Editing a minibinder against a Nocardia ClpX zinc finger protein

The starting design is a 90-residue minibinder with four helices, modelled against a ClpX C4-type zinc finger protein from unclassified Nocardia. Every structure and outcome here is computed, and no binding has been measured.

Target sequence: MSVEVEQSCSFCTKPSSAVRRLVAGPGVYICDECVALSATIIADVEAGTTPEQEAARRSRHPDYSAGEILTLLPAVAANAARVQADLAGWIGRLRAHGVDWPMIADTLGLDVDTTRRRFDGDV

Starting design: SEALAEALKRVWREISLIAADDMLAFRAMARIVHVMRNRGEYPSERAAAEEIAGMIERLFKDLQRRYELTEEEVSKIREGLEEFKRVGGQ

Folding the sequences together gives this model.
């Protein structure tokens, strides 16, 4: 139909053609391989930790290098763009239903001028 | 092959206890799982195991830098990796 960019897993970045299935979330996807891996990680943490150990682990943050952060950025930026496009699309549908800008702004917790600047497609 | 999968699970357990919230560790683990699942596409199971061992080694070095692991944590991951290499070399 239209040209759709091949979707990819938001977790591991593999394209849909390289995995069995993507599962959709709000502006994100997770593949079958990452679902299975996530389940394993959760099970291992739950089996291996007490509440005290879990609290200690949560206070422990990875010290990413600048190079590691730069490695993360493309996927994070792509996910942010996808979520923003979805949000803009939903707001467009609200406008098509006759919902006015003050109501949309109130829903988003923004003032009307900011809301129109961000989402009014006639810019 | 099942012995290899079990050895990998033991390594995963140790890494998960340290790095469950680490996005880069997650991506590295996902790549390793992918190779493991597709190991039949390699010339031999030994070849796939060698690639996986190298990937685990790189992940381990990254974890050692990021977290300043305790001697116990280092020992447990190293033991798991050596067992994986032993099983994969057969």
């Amino acid at each position: 139909m239209s040209v759709e960019v091949e979707q990819s897993c938001s977790f591991c970045t593999k394209p849909s053609s390289a995995v069995r299935r993507l599962v959709a979330g709000p502006g994100v996807y997770i593949c079958d391989e990452c679902v299975a891996l996530s389940a394993t990680i959760i099970a291992d943490v739950e089996a291996g930790t007490t509440p005290e150990q879990e609290a200690a682990r949560r206070s422990r943050h990875p010290d990413y290098s600048a190079g590691e952060i730069l490695t993360l950025l493309p996927a994070v930026a792509a996910n942010a763009a996808r979520v923003q496009a979805d949000l803009a699309g939903w707001i467009g549908r609200l406008r098509a239903h006759g919902v006015d800008w003050p109501m949309i702004a109130d829903t988003l917790g923004l003032d009307v001028d900011t809301t129109r600047r961000r989402f009014d497609g006639d810019v | 092959s099942e012995a290899l999968a079990e050895a990998l699970k033991r390594v995963w357990r140790e890494i998960s206890l340290i790095a469950a919230d680490d996005m880069l560790a997650f991506r590295a683990m996902a790549r390793i799982v992918h190779v493991m699942r597709n190991r039949g596409e390699y010339p031999s199971e030994r070849a796939a195991a060698e690639e996986i061992a190298g990937m685990i080694e790189r992940l381990f070095k990254d974890l050692q830098r990021r977290y300043e692991l305790t001697e116990e944590e280092v020992s447990k991951i190293r033991e798991g990796l050596e067992e994986f290499k032993r099983v994969g070399g057969q």

The binder's first helix lies along target Ile41, Asp44 and Gly48. Its second helix sets Phe26 among target Phe11, Cys34, Leu37 and Ile41, and rests Met23 and Leu24 against target Tyr64 and Leu72. Its third helix and the following loop meet the target between Arg60 and Glu68.

Each step edits the best design so far, called the reference, and is compared with it. Edited residues always belong to the binder, and the partners they touch to the target.

What happens on changing serine 16 to asparagine, where the first helix rests on target Ile41? Predicted affinity rises, and this design becomes the reference. Asn16 keeps that contact and adds a hydrogen bond to target Asp44, probably because its amide reaches farther than serine's hydroxyl.

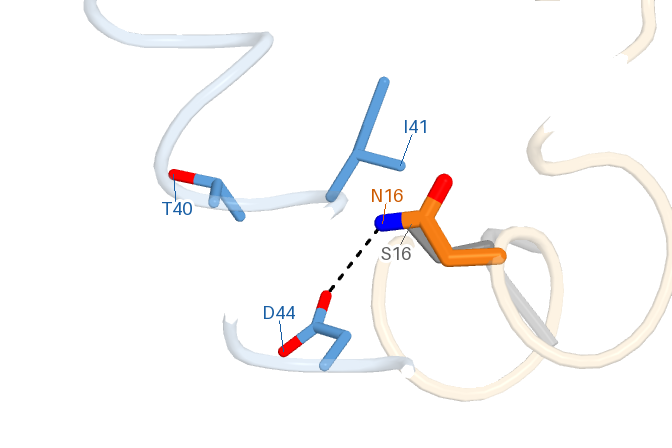
Serine 16 to asparagine near target Thr40, Ile41 and Asp44, with the old side chain gray, the new one orange and target residues blue. In every panel, a dashed line is a polar contact in that particular model; a bond that most other predictions lack is treated as absent in the text.

Does glycine 88 to alanine matter, at a fourth-helix position with no lasting target contact? Predicted affinity is about the same, so the reference stays. Alanine generally suits helices better than glycine, but it too finds no partner on the target.

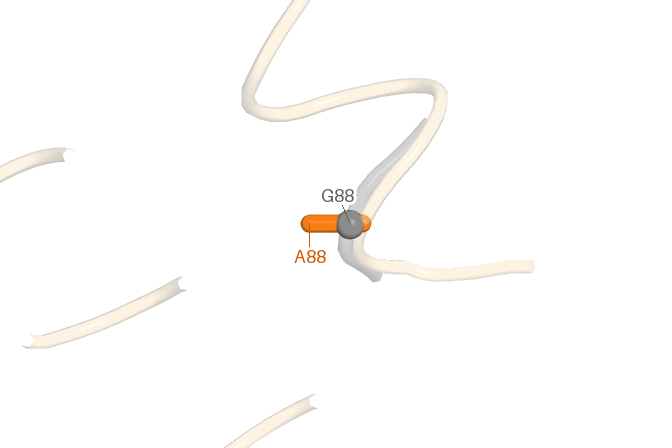
Glycine 88 to alanine, with no target residue close enough to draw.

What follows from phenylalanine 26 to glutamine, arginine 31 to isoleucine, arginine 37 to phenylalanine and glutamate 68 to isoleucine? On the second helix, Phe26 covers its hydrophobic patch, Arg31 grazes target Thr13, and Arg37 forms salt bridges with target Asp32 and Glu33. The binder's loop residue Glu68 has a backbone hydrogen bond to target Arg60.

The predicted effect is strongly negative, and the edits are dropped. The variant cannot be placed reliably, so its contacts are unknown. Losing both aromatic packing and charge pairing is a plausible cause.

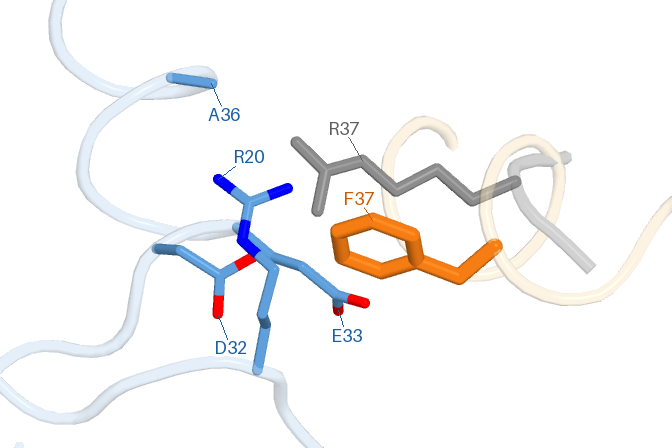
Arginine 37 to phenylalanine, overlaid on the reference pose near target Arg20, Asp32, Glu33 and Ala36.

How does the design respond to asparagine 16 to isoleucine, alanine 20 to glutamate, phenylalanine 26 to alanine and tyrosine 67 to phenylalanine? Asn16 bonds to target Asp44, and Phe26 fills the hydrophobic patch. In the binder's loops, Ala20 brushes target Ile41, Val45 and Arg57, while Tyr67 leans on target Pro62.

Predicted affinity falls sharply, and the reference stands. Glu20 gains a salt bridge to target Arg57, but binder Asp21 loses its own. Phe67 spreads over target Arg60 to Pro62, Ile16 keeps only target Ile41, and Ala26 scarcely reaches target Leu37. The vacated patch probably outweighs the gains, though no edit is isolated.

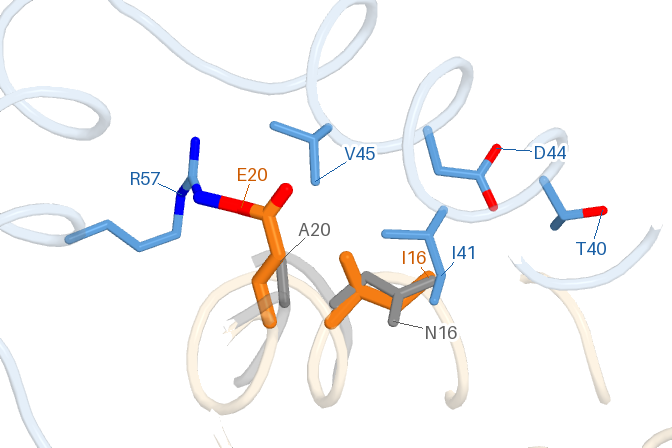
Asparagine 16 to isoleucine and alanine 20 to glutamate, with target Ile41, Asp44, Val45 and Arg57.

What about tryptophan 12 to methionine, asparagine 16 to threonine, methionine 29 to lysine and glutamate 79 to arginine? On the first helix, Trp12 skims target Leu37, Thr40 and Asp44, and Asn16 bonds to that aspartate. Second-helix Met29 touches target Leu37, while fourth-helix Glu79 has no regular partner.

The predicted effect is neutral, and none is kept. Met12 and Arg79 make no lasting contact, while Lys29 still meets target Leu37, presumably through its carbon chain. Thr16 touches only target Ile41, so the hydrogen bond appears dispensable in this combination.

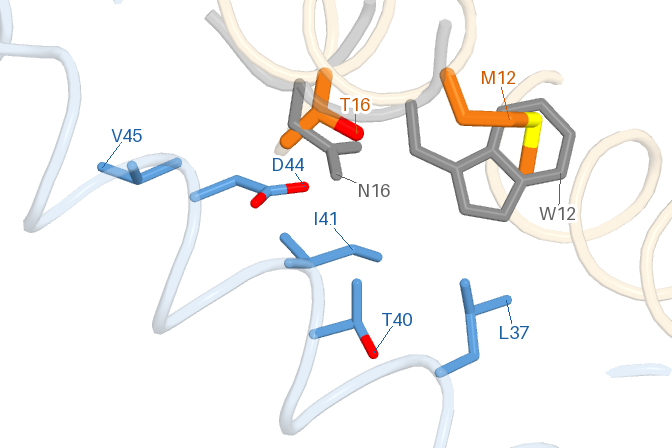
Asparagine 16 to threonine and tryptophan 12 to methionine, with target Leu37, Thr40, Ile41 and Asp44.

What does aspartate 62 to alanine do, where the third helix holds a negative charge near target Glu68? Predicted affinity hardly moves, and Asp62 stays. Ala62 only grazes the glutamate, and the repulsion it removes may cost little to begin with.

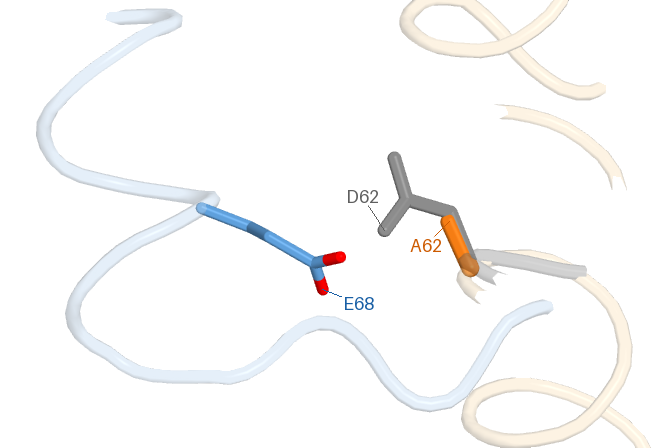
Aspartate 62 to alanine beside target Glu68.

How does methionine 23 to phenylalanine fare, given that Met23 touches target Leu72 and bonds through its backbone to target Tyr64? The variant is predicted to bind about as tightly and is not adopted. Phe23 makes the same contacts, suggesting that a ring offers nothing extra here.

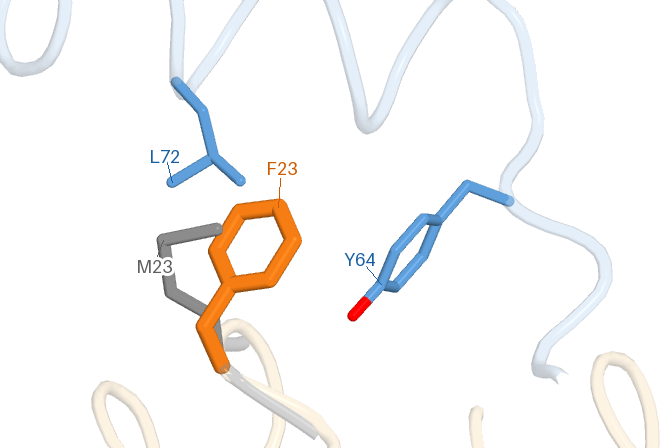
Methionine 23 to phenylalanine, with target Tyr64 and Leu72.

What comes of leucine 17 to glycine, arginine 27 to tyrosine, methionine 29 to valine and arginine 31 to tyrosine? First-helix Leu17 covers target Gly48. On the second helix, Arg27 hydrogen-bonds to the backbone of target Thr71, Met29 meets target Leu37, and Arg31 brushes target Thr13.

The set is predicted to destabilize the complex greatly and is discarded. Gly17 leaves target Gly48 uncovered, and Tyr27 trades the hydrogen bond for contact with target Leu72. Val29 keeps its partner, while Tyr31 has none. The lost contacts may contribute, as may glycine's tendency to loosen a helix.

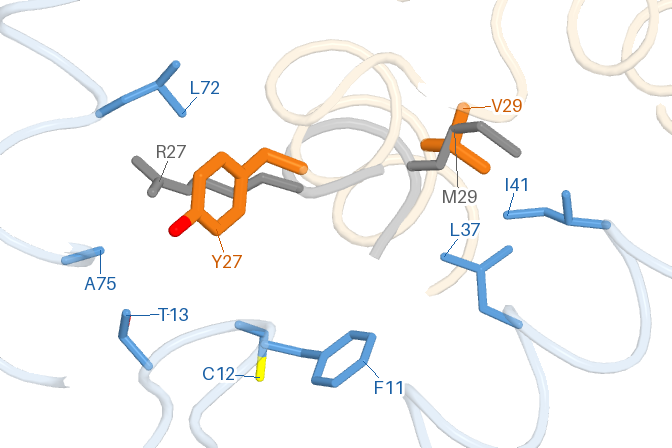
Arginine 27 to tyrosine and methionine 29 to valine, with target Phe11, Leu37, Ile41 and Leu72.

Where do tryptophan 12 to valine, leucine 17 to tryptophan, alanine 30 to valine and histidine 34 to tyrosine lead? Trp12 and second-helix Ala30 lightly touch the area around target Leu37, and Leu17 sits on target Gly48. His34, also on the second helix, meets target Lys14 and hydrogen-bonds to target Glu33.

This design is predicted to bind more weakly, so the reference holds. Trp17 lies against target Thr49, Gln53 and Arg57 instead, Val30 meets target Cys12 and Leu37, and Val12 grazes target Asp44. Tyr34 touches target Glu33 without bonding, and binder Arg37 loses its salt bridge there. The new packing seemingly fails to repay what it displaces.

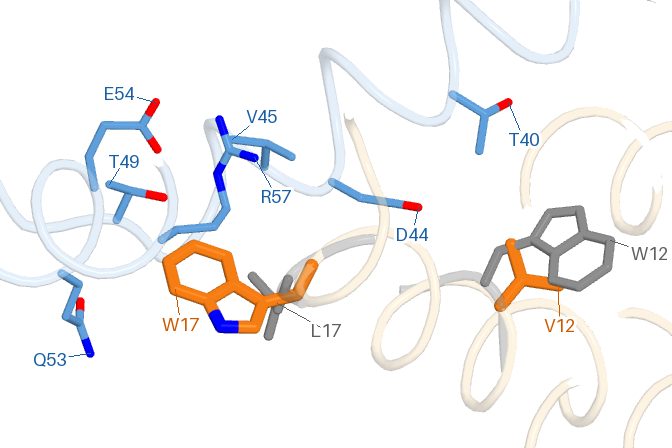
Leucine 17 to tryptophan and tryptophan 12 to valine, with target Asp44, Thr49, Gln53 and Arg57.

What is the effect of leucine 17 to phenylalanine, leucine 24 to phenylalanine, phenylalanine 26 to histidine and arginine 27 to aspartate? Leu17 covers target Gly48, and Leu24 nestles among target Tyr64, Glu68 and Leu72. Phe26 occupies the hydrophobic patch, and Arg27 bonds to target Thr71.

Predicted affinity falls steeply, and the edits are left behind. Both new phenylalanines keep the leucines' contacts, with Phe24 adding target Ile69. However, His26 only skims target Leu37 and Ile41, and Asp27 loses the hydrogen bond. A smaller, more polar ring probably suits the patch poorly, and a carboxylate cannot replace arginine as a hydrogen bond donor.

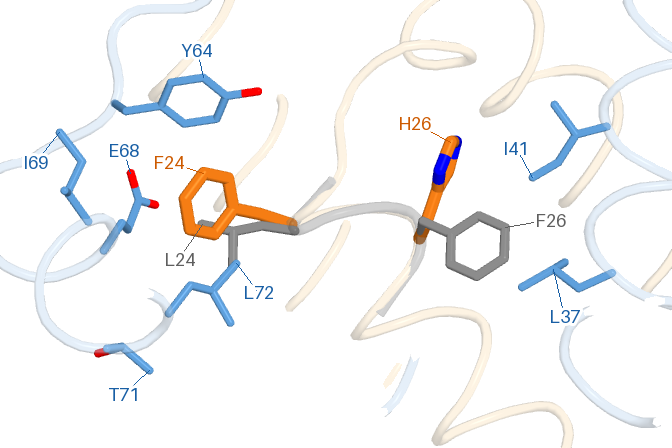
Phenylalanine 26 to histidine and leucine 24 to phenylalanine, with target Leu37, Ile41, Tyr64, Ile69 and Leu72.

What results from arginine 13 to lysine, asparagine 16 to methionine, alanine 30 to tyrosine and arginine 66 to phenylalanine? First-helix Arg13 and Asn16 both meet target Asp44, and Ala30 lies lightly by target Glu33 and Leu37. Third-helix Arg66 runs along target Pro62 to Tyr64 and forms a salt bridge with target Glu68.

The predicted effect is large and negative, leaving the reference in place. Lys13 shifts to target Gly48, and Tyr30 hydrogen-bonds to target Glu33, but Met16 loses its hydrogen bond and Phe66 the salt bridge. Binder Asp22 and Met23 also lose links to target Pro62 and Tyr64, suggesting a disturbed fit along that loop.

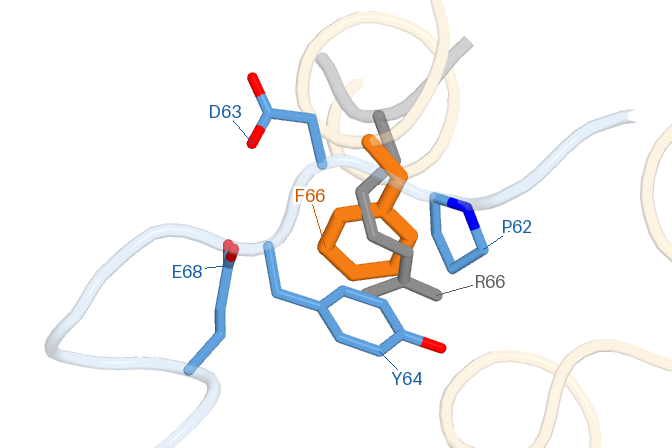
Arginine 66 to phenylalanine, with target Pro62, Asp63, Tyr64 and Glu68.

How do asparagine 16 to alanine, leucine 17 to methionine, methionine 23 to leucine and glutamate 68 to aspartate work together? In that order, the old residues meet target Ile41 and Asp44, Gly48, Tyr64 and Leu72, and Arg60.

They are predicted to destabilize the complex and are not kept. Met17, Leu23 and Asp68 preserve the earlier contacts, and Leu23 adds target Phe11. Ala16 merely brushes target Ile41 and Val45, while binder Met29 and His34 lose contacts too. These losses may together explain the decline.

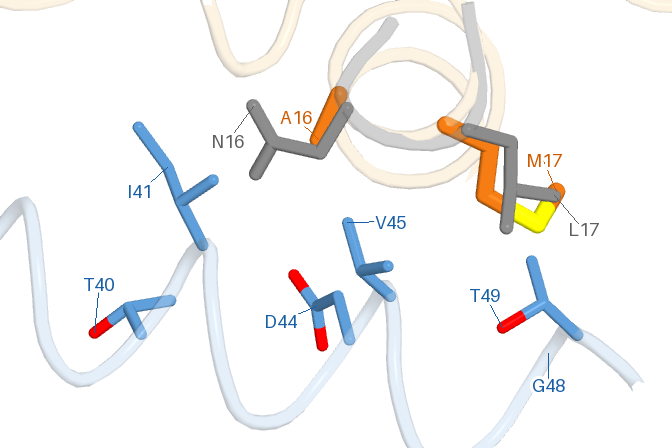
Leucine 17 to methionine and asparagine 16 to alanine, with target Ile41, Asp44, Val45 and Gly48.

Does arginine 65 to valine make a difference, where the third helix forms a salt bridge with target Glu68? Predicted affinity is essentially unchanged, and Arg65 remains. Val65 has no lasting target contact. The bridge may be expendable because binder Arg66 pairs with the same glutamate.

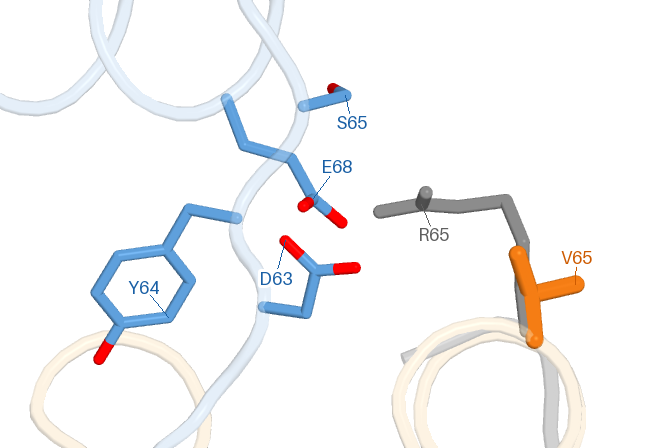
Arginine 65 to valine, with target Asp63, Tyr64, Ser65 and Glu68.

What happens with asparagine 16 to phenylalanine, methionine 23 to leucine, leucine 24 to tyrosine and leucine 69 to glutamine? Asn16 sits by target Ile41 and Asp44, Met23 and Leu24 share target Tyr64 and Leu72, and loop residue Leu69 grazes target Arg60.

The variant is predicted to bind far more weakly and is set aside. Its placement is too uncertain for contacts to be read. Large rings at binder positions 16 and 24 might crowd the interface, but that is conjecture.

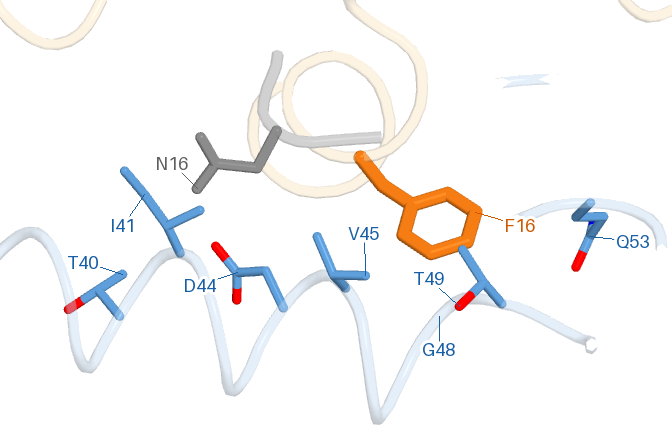
Asparagine 16 to phenylalanine, overlaid on the reference pose near target Ile41, Asp44, Val45 and Gly48.

What does leucine 17 to asparagine do, where the first helix covers target Gly48? Predicted affinity falls, so Leu17 stays. Asn17 leaves the glycine and just reaches target Arg57. Lacking a side chain, glycine exposes a shallow surface on the target helix, which leucine probably fills better than a polar amide.

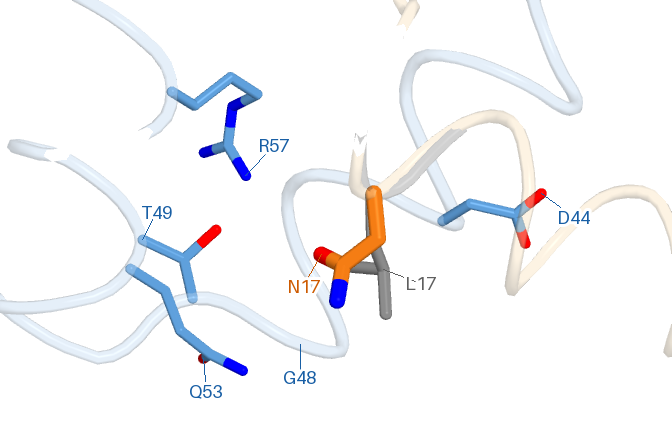
Leucine 17 to asparagine, with target Gly48, Gln53 and Arg57.

How about histidine 34 to arginine, replacing a ring that touches target Lys14 and hydrogen-bonds to target Glu33? The predicted effect is negligible, and the reference is retained. Arg34 forms a salt bridge with that glutamate and bonds to the backbone of target Ala18. It also brings positive charge near target Lys14, which may cancel the gain.

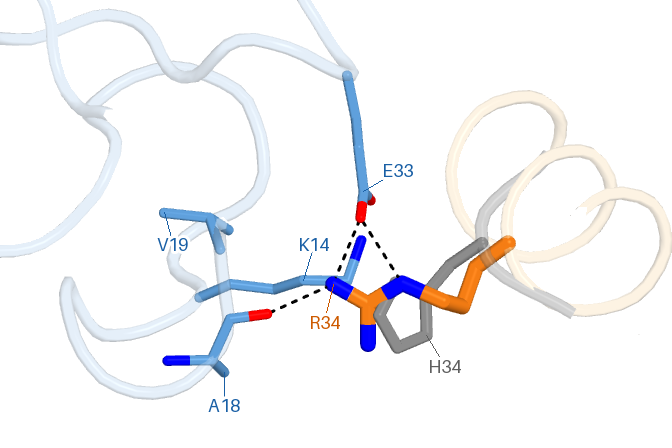
Histidine 34 to arginine, with target Lys14, Ala18, Val19 and Glu33.

Does anything change with lysine 76 to arginine, at a fourth-helix position without a regular target partner? Predicted affinity stays level, and the edit is not adopted in this step. Arg76 keeps the charge and likewise makes no lasting contact.

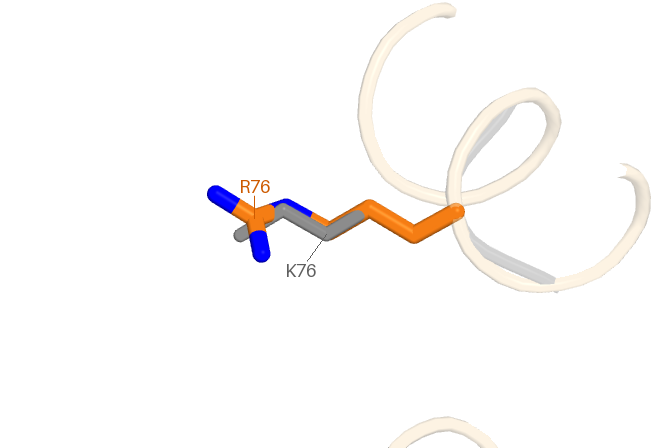
Lysine 76 to arginine, with no target residue near enough to show.

What follows from aspartate 21 to asparagine, methionine 29 to leucine, valine 33 to arginine and lysine 76 to arginine? Asp21, in the loop after the first helix, forms a salt bridge with target Arg57. On the second helix, Met29 rests on target Leu37 and Val33 grazes it, while Lys76 has no partner.

The design is predicted to bind more tightly and becomes the reference, with all four edits. Asn21 exchanges the salt bridge for a hydrogen bond to the backbone of target Arg60, perhaps because an amide can donate one. Leu29 stays on target Leu37, now joined by binder Trp12, and binder Tyr67 gains target His61. Arg33 brushes target Glu33 and Ala36, Arg76 remains free, and binder His34 and Arg37 lose some polar contacts. A better fit along the target loop is plausible, but no single edit can take the credit.

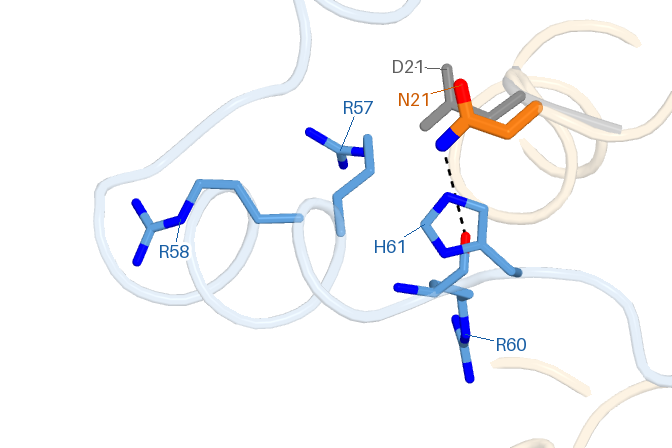
Aspartate 21 to asparagine, with target Arg57, Arg58, Arg60 and His61.

How does this reference respond to leucine 17 to isoleucine, methionine 23 to alanine, leucine 24 to threonine and arginine 66 to tyrosine? Leu17 covers target Gly48 and bonds through its backbone to target Arg57. Met23 and Leu24 hold target Tyr64 and Leu72, and Arg66 pairs with target Glu68.

Predicted affinity falls a long way, and the edits are dropped. Ile17 keeps its contacts and adds target Gln53, but Ala23 loses touch with the target. Thr24 hydrogen-bonds to target Tyr64 yet no longer reaches Leu72, and Tyr66 stays in place without the salt bridge. Reduced hydrophobic cover and lost charge pairing probably both contribute.

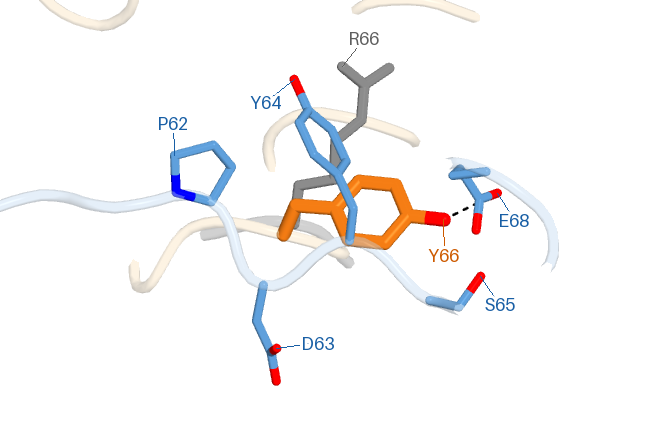
Arginine 66 to tyrosine, with target Pro62, Asp63, Tyr64 and Glu68.

The best design overall carries serine 16 to asparagine, aspartate 21 to asparagine, methionine 29 to leucine, valine 33 to arginine and lysine 76 to arginine. It is predicted to bind far more tightly than the start, and its interface is modelled with confidence.

Final design: SEALAEALKRVWREINLIAANDMLAFRALARIRHVMRNRGEYPSERAAAEEIAGMIERLFKDLQRRYELTEEEVSRIREGLEEFKRVGGQ

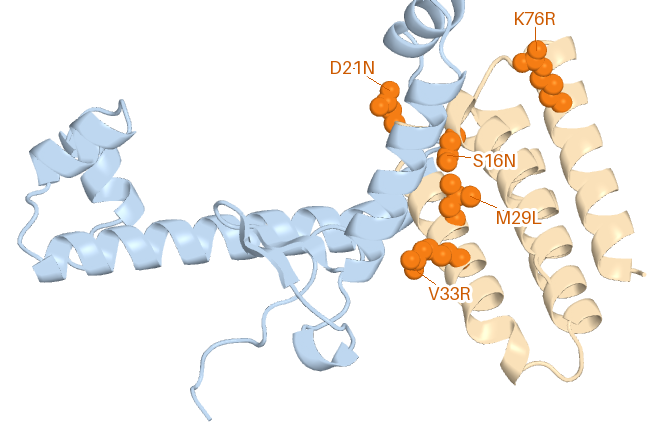
The final complex, with the target pale blue, the binder pale orange and side chains that differ from the start as orange spheres.

Against this target, the predictions favor hydrophobic anchors bordered by well-placed polar groups. Binder Phe26 fills the patch formed by target Phe11, Cys34, Leu37 and Ile41, and every variant replacing it fares far worse, though always alongside other edits. Binder Leu17 covers target Gly48. Binder Leu24 and a sizeable nonpolar residue at 23, either methionine or phenylalanine, cover target Leu72.

Around these anchors, the predictions favor binder Asn16 facing target Asp44 and, on evidence from combined edits only, Asn21 by the backbone of target Arg60, Leu29 on target Leu37 and Arg66 paired with target Glu68. Binder positions 34, 62, 65, 76 and 88 tolerate the single edits tried. The predictions argue against shrinking the anchors or making them polar, and they suggest caution with aromatic rings at binder positions 16, 17 and 66.